The target was the putative N-acetyltransferase YsnE from Alphaproteobacteria.

Target sequence: MIEIHEADPTSDALRPLIEAHFAHGEAAGPAESNHTMDAQALAAEGIRFWAMFEDGQPVGCGALKALPDGTAEVKSVHIISKVRGRGLARQMMNHLTDEAGIQGVAALVLETGSEHLPEYAAARKLYERLGYSYCGPIFGYEDDPNSAFMRLALEPRK

Starting minibinder sequence: MRLSREELRRLVEILRERPAHHGVTPGEINRLERAVERGDEVRVAVMPLEDDDGVHPIVFFVFPR

Computed backbone of the complex, before any changes:
Amino acid sequence: MIEIHEADPTSDALRPLIEAHFAHGEAAGPAESNHTMDAQALAAEGIRFWAMFEDGQPVGCGALKALPDGTAEVKSVHIISKVRGRGLARQMMNHLTDEAGIQGVAALVLETGSEHLPEYAAARKLYERLGYSYCGPIFGYEDDPNSAFMRLALEPRK
Amino acid sequence: MRLSREELRRLVEILRERPAHHGVTPGEINRLERAVERGDEVRVAVMPLEDDDGVHPIVFFVFPR
């Protein structure tokens, strides 16, 4: 059973990643990251996270960040490899689109890897099939040969 | 979570190896590099996901305006 729930991401998981990838010597001292972002602090910055669960196990995530121009950036959409090919990324994207529509967002925007980066090809194809069109750089990003930007206009809700 | 400049620099190195594995895009890496150079505050949130090869921290960056 697939369920999507709004989630509070945790920064505590980042510490093992940083520590595990130091090849020689200590690159970072003790982290002072006692602060986790909670849902209320994230909401004040216009950020909302969702996690996708299969039979209670987390299998994916996705986020929206409200931008100053009335659009929202789709970020951090990820489905773990063992459940890919089942349309779950589309399901998460549809959920984010529905939530953006409820919020009155005028358009969704995103940045992903360009045609120079084959590892992002599946994501680009998904966004194209969802009706995203390619556009210029979005707020906060520079033009880069390795970046592609896409936009989906949303219909106003009554 | 707030990261020191050195922690951010190390994180960029880690993520650049397999950015898609952590849900990170090339544009986000570039923004993170610029933030490290400028000394900007960057907040980080993580969603840990377990896959066949272990835990995959999916990383979300909150950049200052």
């Amino acid at each position: 059973m697939i369920e999507i729930h709004e989630a509070d991401p945790t920064s505590d998981a980042l510490r093992p990643l940083i520590e595990a990838h130091f090849a020689h010597g200590e690159a970072a001292g003790p982290a002072e990251s006692n602060h986790t972002m909670d849902a209320q602090a994230l909401a004040a910055e216009g950020i909302r996270f969702w996690a996708m669960f299969e039979d209670g196990q987390p299998v994916g995530c996705g986020a929206l960040k409200a931008l100053p121009d009335g659009t929202a950036e789709v970020k951090s959409v990820h489905i773990i490899s063992k459940v890919r090919g089942r349309g779950l990324a589309r399901q998460m994207m549809n959920h984010l689109t529905d939530e953006a529509g409820i919020q009155g967002v005028a358009a969704l925007v995103l940045e992903t890897g360009s045609e120079h980066l084959p590892e992002y090809a599946a994501a680009r194809k998904l966004y194209e099939r969802l009706g995203y069109s390619y556009c210029g750089p979005i707020f906060g990003y520079e033009d880069d040969p390795n970046s592609a930007f896409m936009r989906l206009a949303l219909e106003p809700r009554k | 979570m707030r990261l020191s400049r050195e922690e951010l620099r190390r994180l960029v190195e880690i993520l650049r190896e397999r950015p898609a594995h952590h849900g990170v895009t090339p544009g986000e890496i570039n923004r993170l590099e610029r933030a490290v150079e400028r000394g900007d505050e960057v907040r980080v949130a993580v969603m840990p996901l377990e896959d066949d090869d272990g835990v995959h921290p999916i990383v979300f960056f909150v950049f200052p305006r």

All structures and effects on binding were computed rather than measured, reflecting how a predicted interface was judged.

The first variant changed the binder's leucine 11 to methionine and aspartate 51 to leucine. Leu11 had rested against target Leu14, while Asp51, in a loop, had touched target Ile80 and hydrogen-bonded to Ser81 and the Lys82 backbone. In silico, the pair lowered affinity. Met11 met target Phe22 instead, and Leu51 kept only Ile80. Leucine's side chain cannot hydrogen-bond, a plausible cost beside this polar loop. The starting design remained the parent sequence, the best so far and the basis for further replacements.

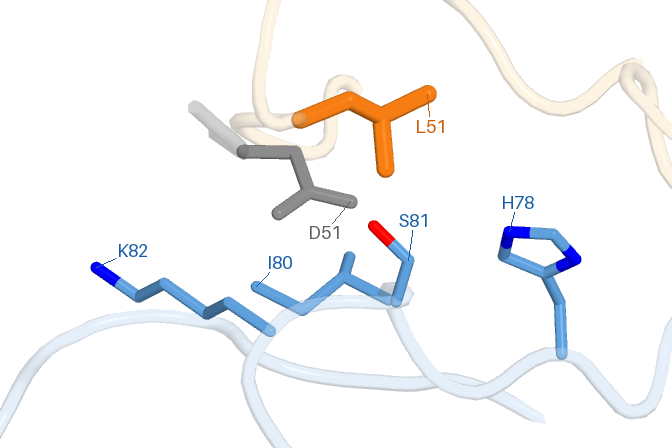
Aspartate 51 to leucine near target Ile80, Ser81 and Lys82, with the old side chain gray, the new one orange and target residues blue. These views use one predicted model apiece and draw its polar contacts as dashes; the description keeps to bonds found in a majority of the models.

Next came arginine 34 to asparagine and histidine 56 to glutamine. Arg34, in the binder's second helix, had formed a salt bridge with target Glu142; His56, in its second strand, had grazed target His78. Adding both was predicted to make binding tighter. Asn34 gave up the bridge, but Gln56 hydrogen-bonded to His78, which may have compensated, though neither replacement was tested alone. Both were carried forward.

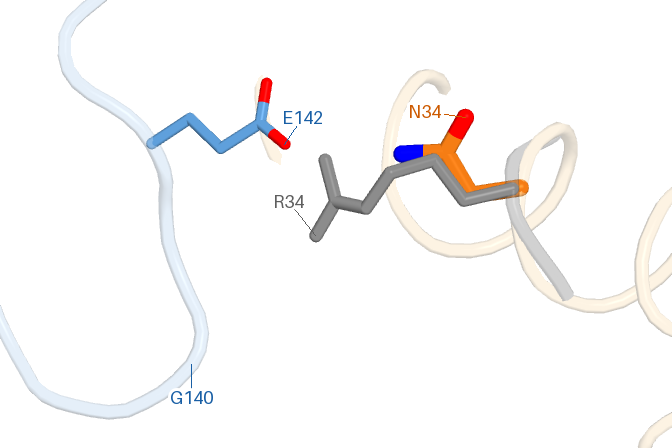
Arginine 34 to asparagine beside target Gly140 and Glu142.

Leucine 49 to glycine was paired with phenylalanine 61 to histidine. Leu49, in the first strand, had covered target Pro58, Val59, Gly60 and Ile80, whereas Phe61 had hardly reached target Lys75. With these replacements, engagement was expected to be impaired. His61 found target Ile47, but Gly49 only brushed Pro58 and the binder shifted, suggesting the loss of a hydrophobic anchor. Neither was kept.

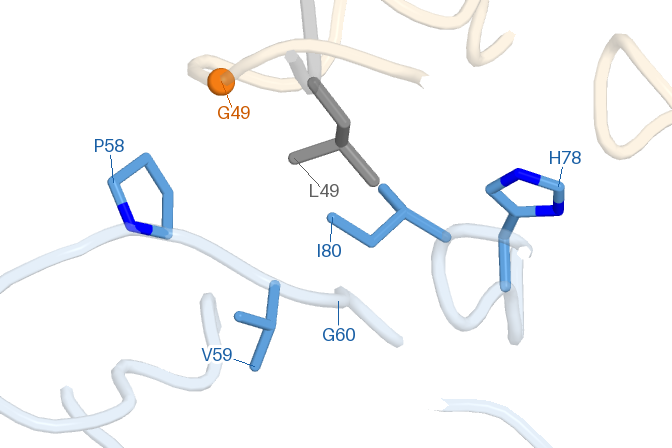
Leucine 49 to glycine near target Pro58, Val59, Gly60 and Ile80.

Another variant combined arginine 43 to glutamate, glutamine 56 to histidine and proline 57 to alanine. Arg43 had leaned on target Met37, Gln56 had bonded to target His78, and Pro57 had lacked a steady partner. The combination weakened the modelled interaction and was dropped. Glu43 and Ala57 made only glancing contacts, and binder Asp51 stopped packing against target Ser81. His56 still hydrogen-bonded to His78, so loss of that bond could not explain the result.

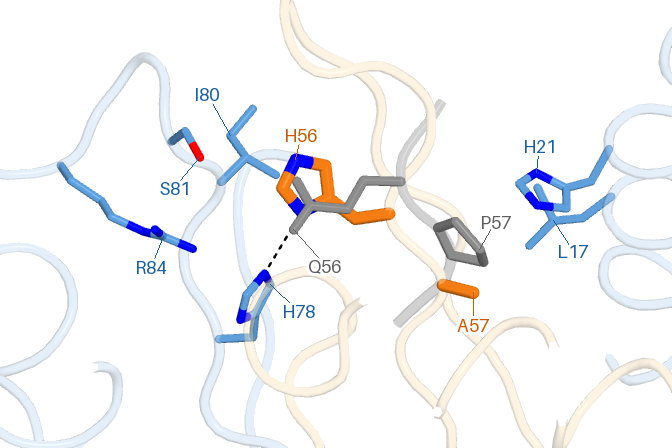
Glutamine 56 to histidine and proline 57 to alanine near target Leu17, His78 and Ile80.

Arginine 31 to glutamine was tried alone. In the second helix, Arg31 had lain against target Gly140 and Tyr141 and hydrogen-bonded to the Gly140 backbone. Under this variant, interaction was predicted to be favoured. Gln31 retained the bond and the Tyr141 contact, suggesting that a shorter, neutral hydrogen-bond donor sufficed here. It joined the parent sequence.

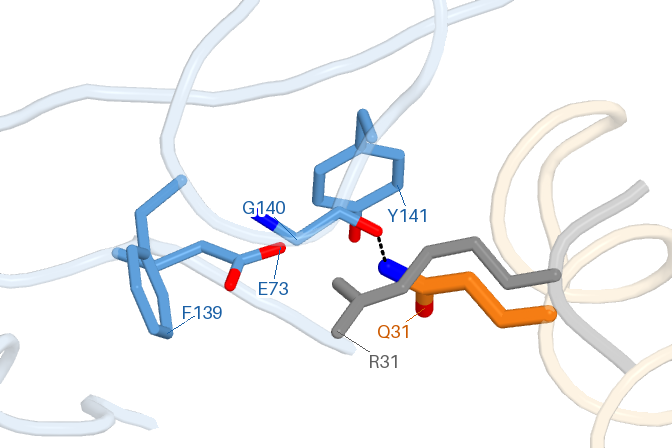
Arginine 31 to glutamine beside target Gly140 and Tyr141.

Glutamate 50 to proline altered a first-strand residue that had skimmed target Ile80 and Lys82. Computed affinity fell, and glutamate stayed. Pro50 gained target Pro58, but binder Pro48 and Leu49 lost target Ala13 and Val59, respectively. Proline restricts the backbone and may have distorted the strand.

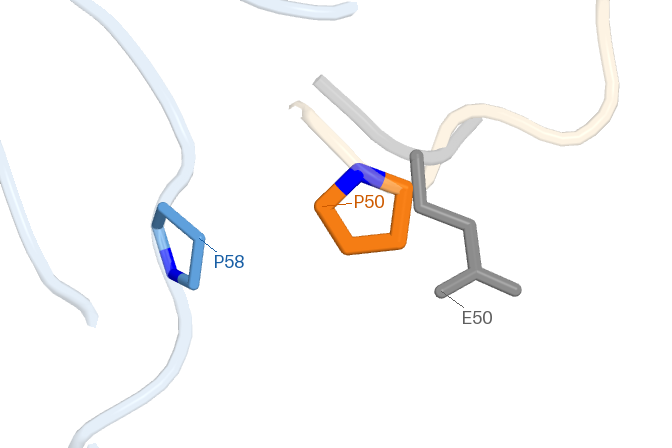
Glutamate 50 to proline beside target Pro58.

On the same strand, methionine 47 to valine replaced a side chain nestled against target Phe49 and Cys61. Introducing it was expected to make binding weaker, so methionine remained. Val47 reached the same partners, but the binder sat differently, perhaps to accommodate the shorter, branched side chain.

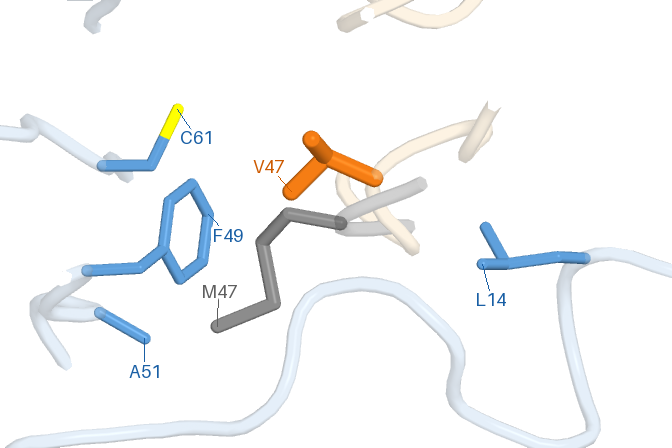
Methionine 47 to valine near target Phe49 and Cys61.

Leucine 3 to proline accompanied methionine 47 to arginine. Leu3 had touched target Leu14 and made backbone hydrogen bonds with target Asn34; Met47 had contacted target Phe49 and Cys61. With both in place, modelled engagement was impaired. Pro3, lacking a backbone NH, held no steady contact. Arg47 kept Phe49 and bonded to the target's Asp8 backbone, but lost Cys61. Either disruption could have mattered, and neither replacement was retained.

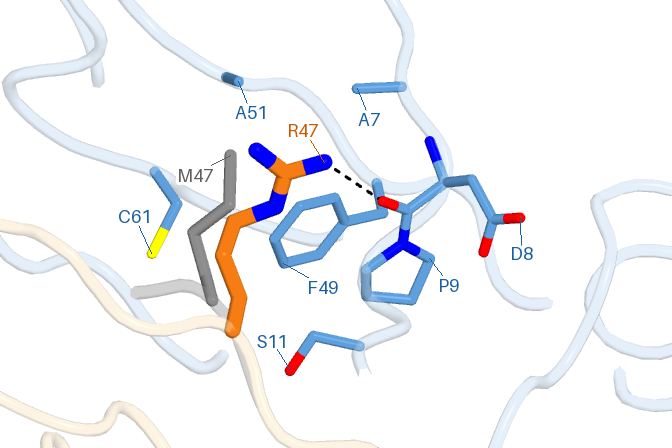
Methionine 47 to arginine near target Asp8, Phe49 and Cys61.

The next variant brought asparagine 34 to arginine, phenylalanine 60 to methionine and valine 62 to tryptophan. Asn34 had scarcely met target Glu142. On the second strand, Phe60 had contacted target Leu42, Ile47, Ala63, Lys75 and Ser76, and Val62 target Met37, Glu45 and Ile47. Together, the replacements strengthened the predicted interaction. Arg34 restored the salt bridge, Met60 lay against target Pro9, Phe49 and Ser76, and Trp62 added Leu42 to valine's partners. A flexible chain beside a broad ring may have fitted this largely hydrophobic surface better, though the credit could not be divided. All three entered the parent sequence.

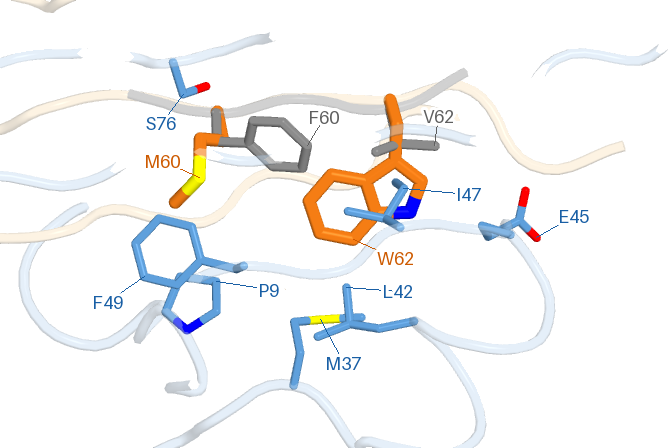
Phenylalanine 60 to methionine and valine 62 to tryptophan among target Met37, Leu42, Ile47 and Phe49.

Arginine 43 to leucine changed a first-strand residue that by then only grazed target Met37. Under this variant, the computed interaction was disfavoured, and arginine stayed. Leu43 brushed target Asp38 and Ala41; such faint contacts did not explain the decline.

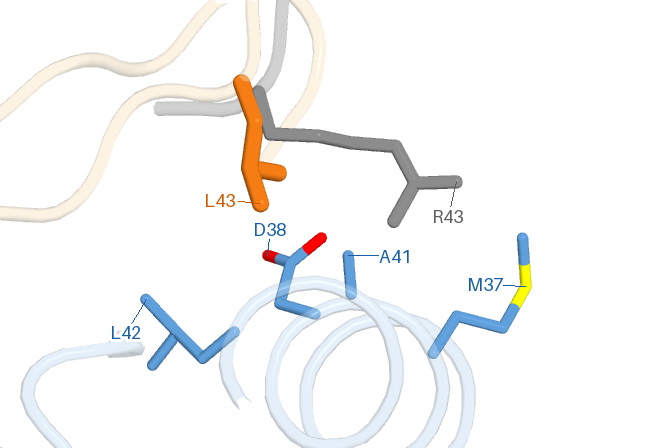
Arginine 43 to leucine near target Met37, Asp38 and Ala41.

Arginine 43 to leucine was then combined with glutamate 50 to proline and tryptophan 62 to valine. Arg43 and Glu50 had been marginal contacts, while Trp62 had spanned target Met37, Leu42, Glu45 and Ile47. In silico, affinity dropped. Val62 held only Leu42 and Glu45, and binder Asp51 lost its bond to the target's Ser81 backbone. Reduced coverage probably contributed, but the other replacements had each been unfavourable alone. The parent sequence stood.

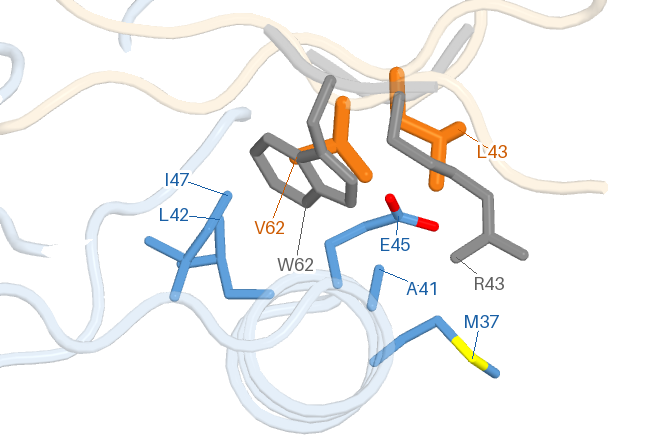
Tryptophan 62 to valine and arginine 43 to leucine near target Met37, Ala41, Leu42 and Ile47.

The second strand next received glutamine 56 to proline, phenylalanine 61 to leucine and tryptophan 62 to asparagine. Gln56 had bonded to target His78, Phe61 had lacked a stable contact, and Trp62 had covered the patch around target Leu42. These additions were predicted to loosen binding and were discarded. Pro56 lost His78, Leu61's backbone bonded to target Lys75, and Asn62 touched target Ile47 and bonded to Lys65. The new polar contacts apparently did not repay the losses.

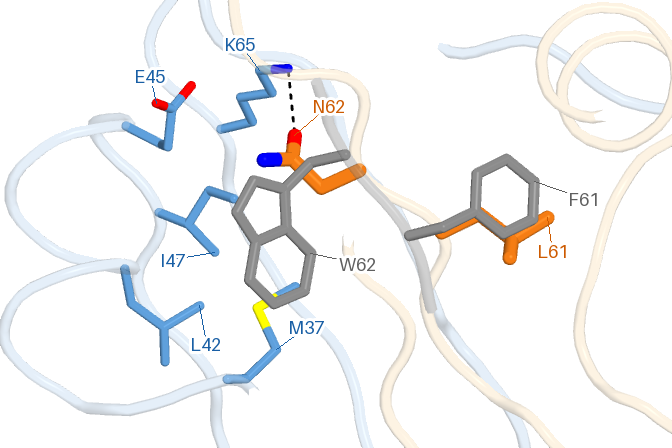
Tryptophan 62 to asparagine and phenylalanine 61 to leucine near target Leu42, Ile47 and Lys65.

Glutamate 7 to isoleucine, proline 19 to alanine and valine 44 to threonine followed. Glu7 and Pro19 had lightly touched target Ile18 and Tyr120, respectively, and Val44 had rested on target Leu14. Engagement was expected to be roughly preserved. Ile7, in the first helix, reached target Ala23 and Ala28, Ala19 stayed peripheral, and Thr44 lost Leu14. Gains and losses may have cancelled, and the parent sequence was unchanged.

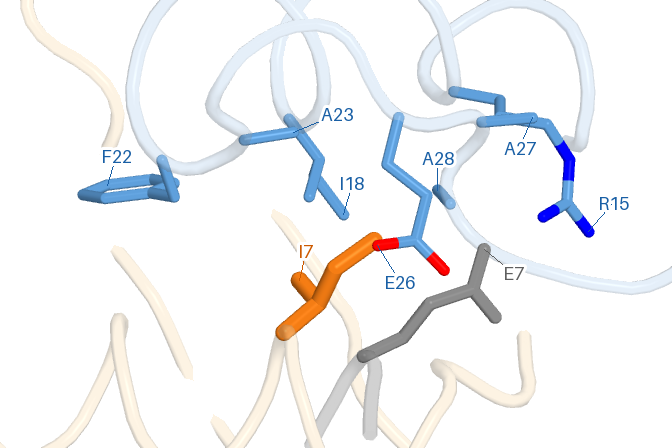
Glutamate 7 to isoleucine near target Ile18, Ala23 and Ala28.

Another variant joined arginine 43 to tyrosine, methionine 47 to glycine and arginine 65 to asparagine. Met47 had sat against target Phe49, Pro58 and Cys61, while the arginines had skimmed target Met37 and Glu45. This set greatly weakened the predicted interaction and was rejected. Tyr43 settled against Met37 and Asn65's backbone bonded to Glu45, but Gly47 lost all of methionine's partners. Emptying that hydrophobic site was the likeliest cause, although it was not isolated.

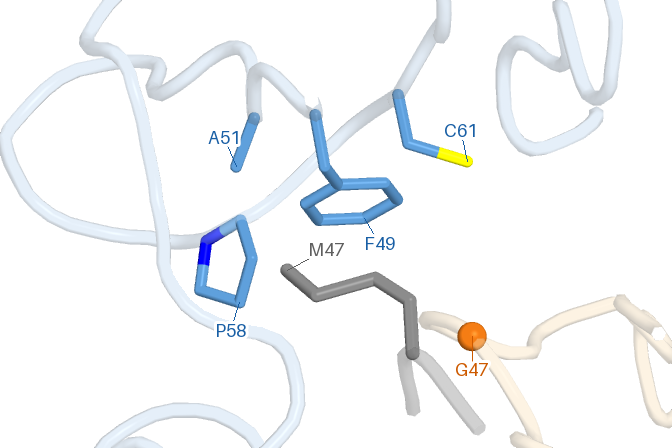
Methionine 47 to glycine near target Phe49, Pro58 and Cys61.

Proline 26 to tyrosine came with arginine 34 to leucine and glutamine 56 to lysine. Pro26, opening the second helix, had fitted among target Gly113, Leu117, Tyr120 and Asn146; Arg34 and Gln56 had engaged target Glu142 and His78. Under this variant, interaction was computed to be disfavoured. Tyr26 kept only Leu117, Leu34 lost the salt bridge, and Lys56 sat near target Arg84. Excess bulk, lost pairing and charge repulsion were all plausible causes. None of the replacements was kept.

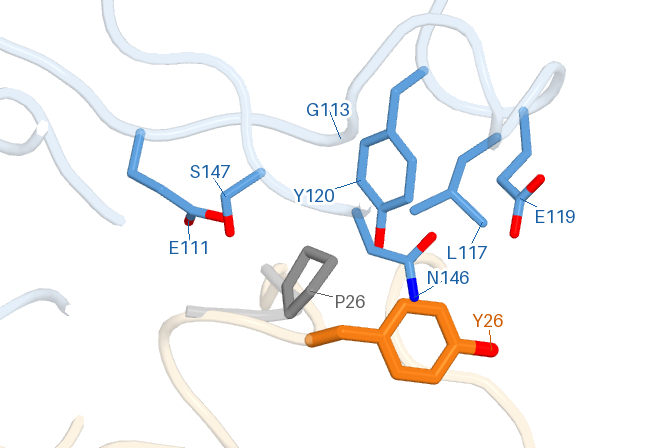
Proline 26 to tyrosine among target Gly113, Leu117, Tyr120 and Asn146.

Next were alanine 20 to leucine, glutamine 31 to glutamate and tryptophan 62 to valine. Ala20 had touched target Tyr120, Gln31 target Gly140 and Tyr141, and Trp62 the target's Leu42 patch. Modelled affinity decreased, leaving the parent sequence in place. Leu20 added target Glu119, but Val62 covered less and Glu31 had no steady partner, perhaps because a carboxylate cannot donate a hydrogen bond to a backbone carbonyl.

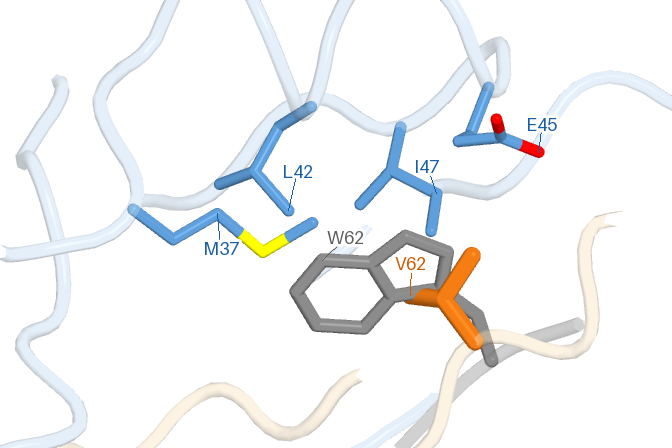
Tryptophan 62 to valine near target Met37, Leu42, Glu45 and Ile47.

Glycine 27 to methionine was paired with valine 44 to methionine. Gly27's backbone had bonded to target Glu111, and Val44 had contacted target Leu14. Adding the pair was expected to make binding weaker, and it was set aside. Met44 kept Leu14, while Met27 traded the bond for contact with target Tyr141 and Asp144. Binder Pro26 and Asn30 also lost contacts, suggesting that the added bulk displaced the helix.

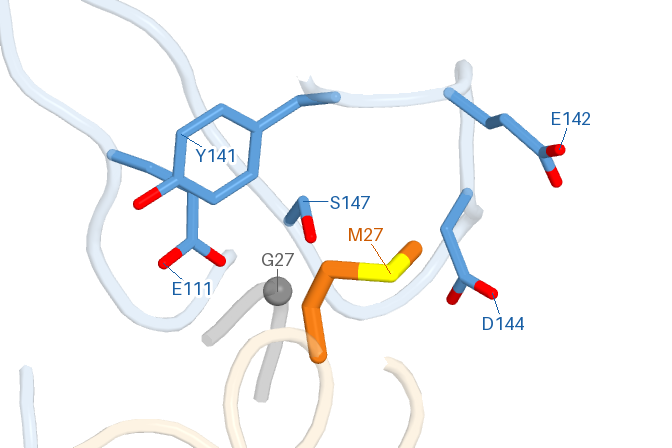
Glycine 27 to methionine near target Glu111, Tyr141 and Asp144.

Glutamate 50 to proline and tryptophan 62 to valine were also tried as a pair. Glu50 had grazed target Ile80 and Lys82, and Trp62 had lain across the target's Leu42 patch. With both, engagement was predicted to suffer, and neither was adopted. Pro50 met target Pro58 and Ile80, but Val62 held no lasting contact and binder Asp51 lost part of its grip. Strand distortion and reduced coverage may both have contributed.

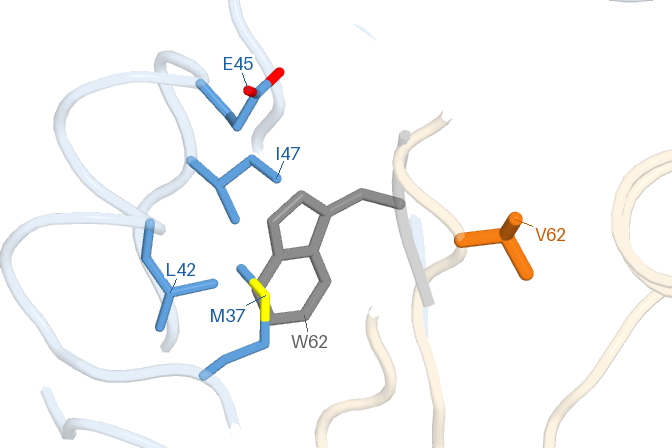
Tryptophan 62 to valine beside target Met37, Leu42, Glu45 and Ile47.

The best design overall carried arginine 31 to glutamine, histidine 56 to glutamine, phenylalanine 60 to methionine and valine 62 to tryptophan, with position 34 restored to arginine. Its interface was confidently predicted and was judged far better than that of the starting design.

Final sequence: MRLSREELRRLVEILRERPAHHGVTPGEINQLERAVERGDEVRVAVMPLEDDDGVQPIVMFWFPR

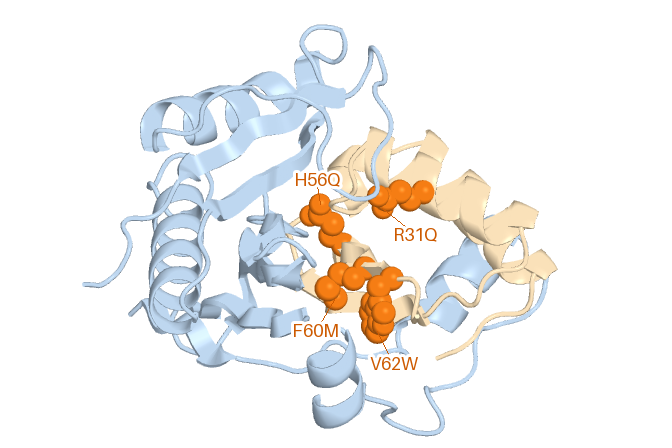
The whole final complex, with the target pale blue, the binder pale orange and side chains that differ from the start as orange spheres.

The predictions favoured a binder whose strands presented substantial hydrophobic side chains: Met47 against target Phe49 and Cys61, Leu49 against target Pro58 and Ile80, and Met60 with Trp62 across target Phe49, Ile47, Leu42 and Met37. Around these they favoured polar partners: Gln31 for the target's Gly140 backbone, Asp51 for its Ser81 loop and Gln56 for its His78. Compact Pro26 and Gly27 appeared to suit the surface near target Gly113 and Glu111. Of these preferences, only those at positions 31 and 47 were tested by single replacements.

The predictions argued against shrinking binder positions 47, 49 or 62, enlarging 26 or 27, putting proline at 50, or removing hydrogen-bonding ability at 51. They also favoured keeping Arg43, despite its sparse contacts. New contacts alone were a poor guide, since many variants gained some and still fared worse.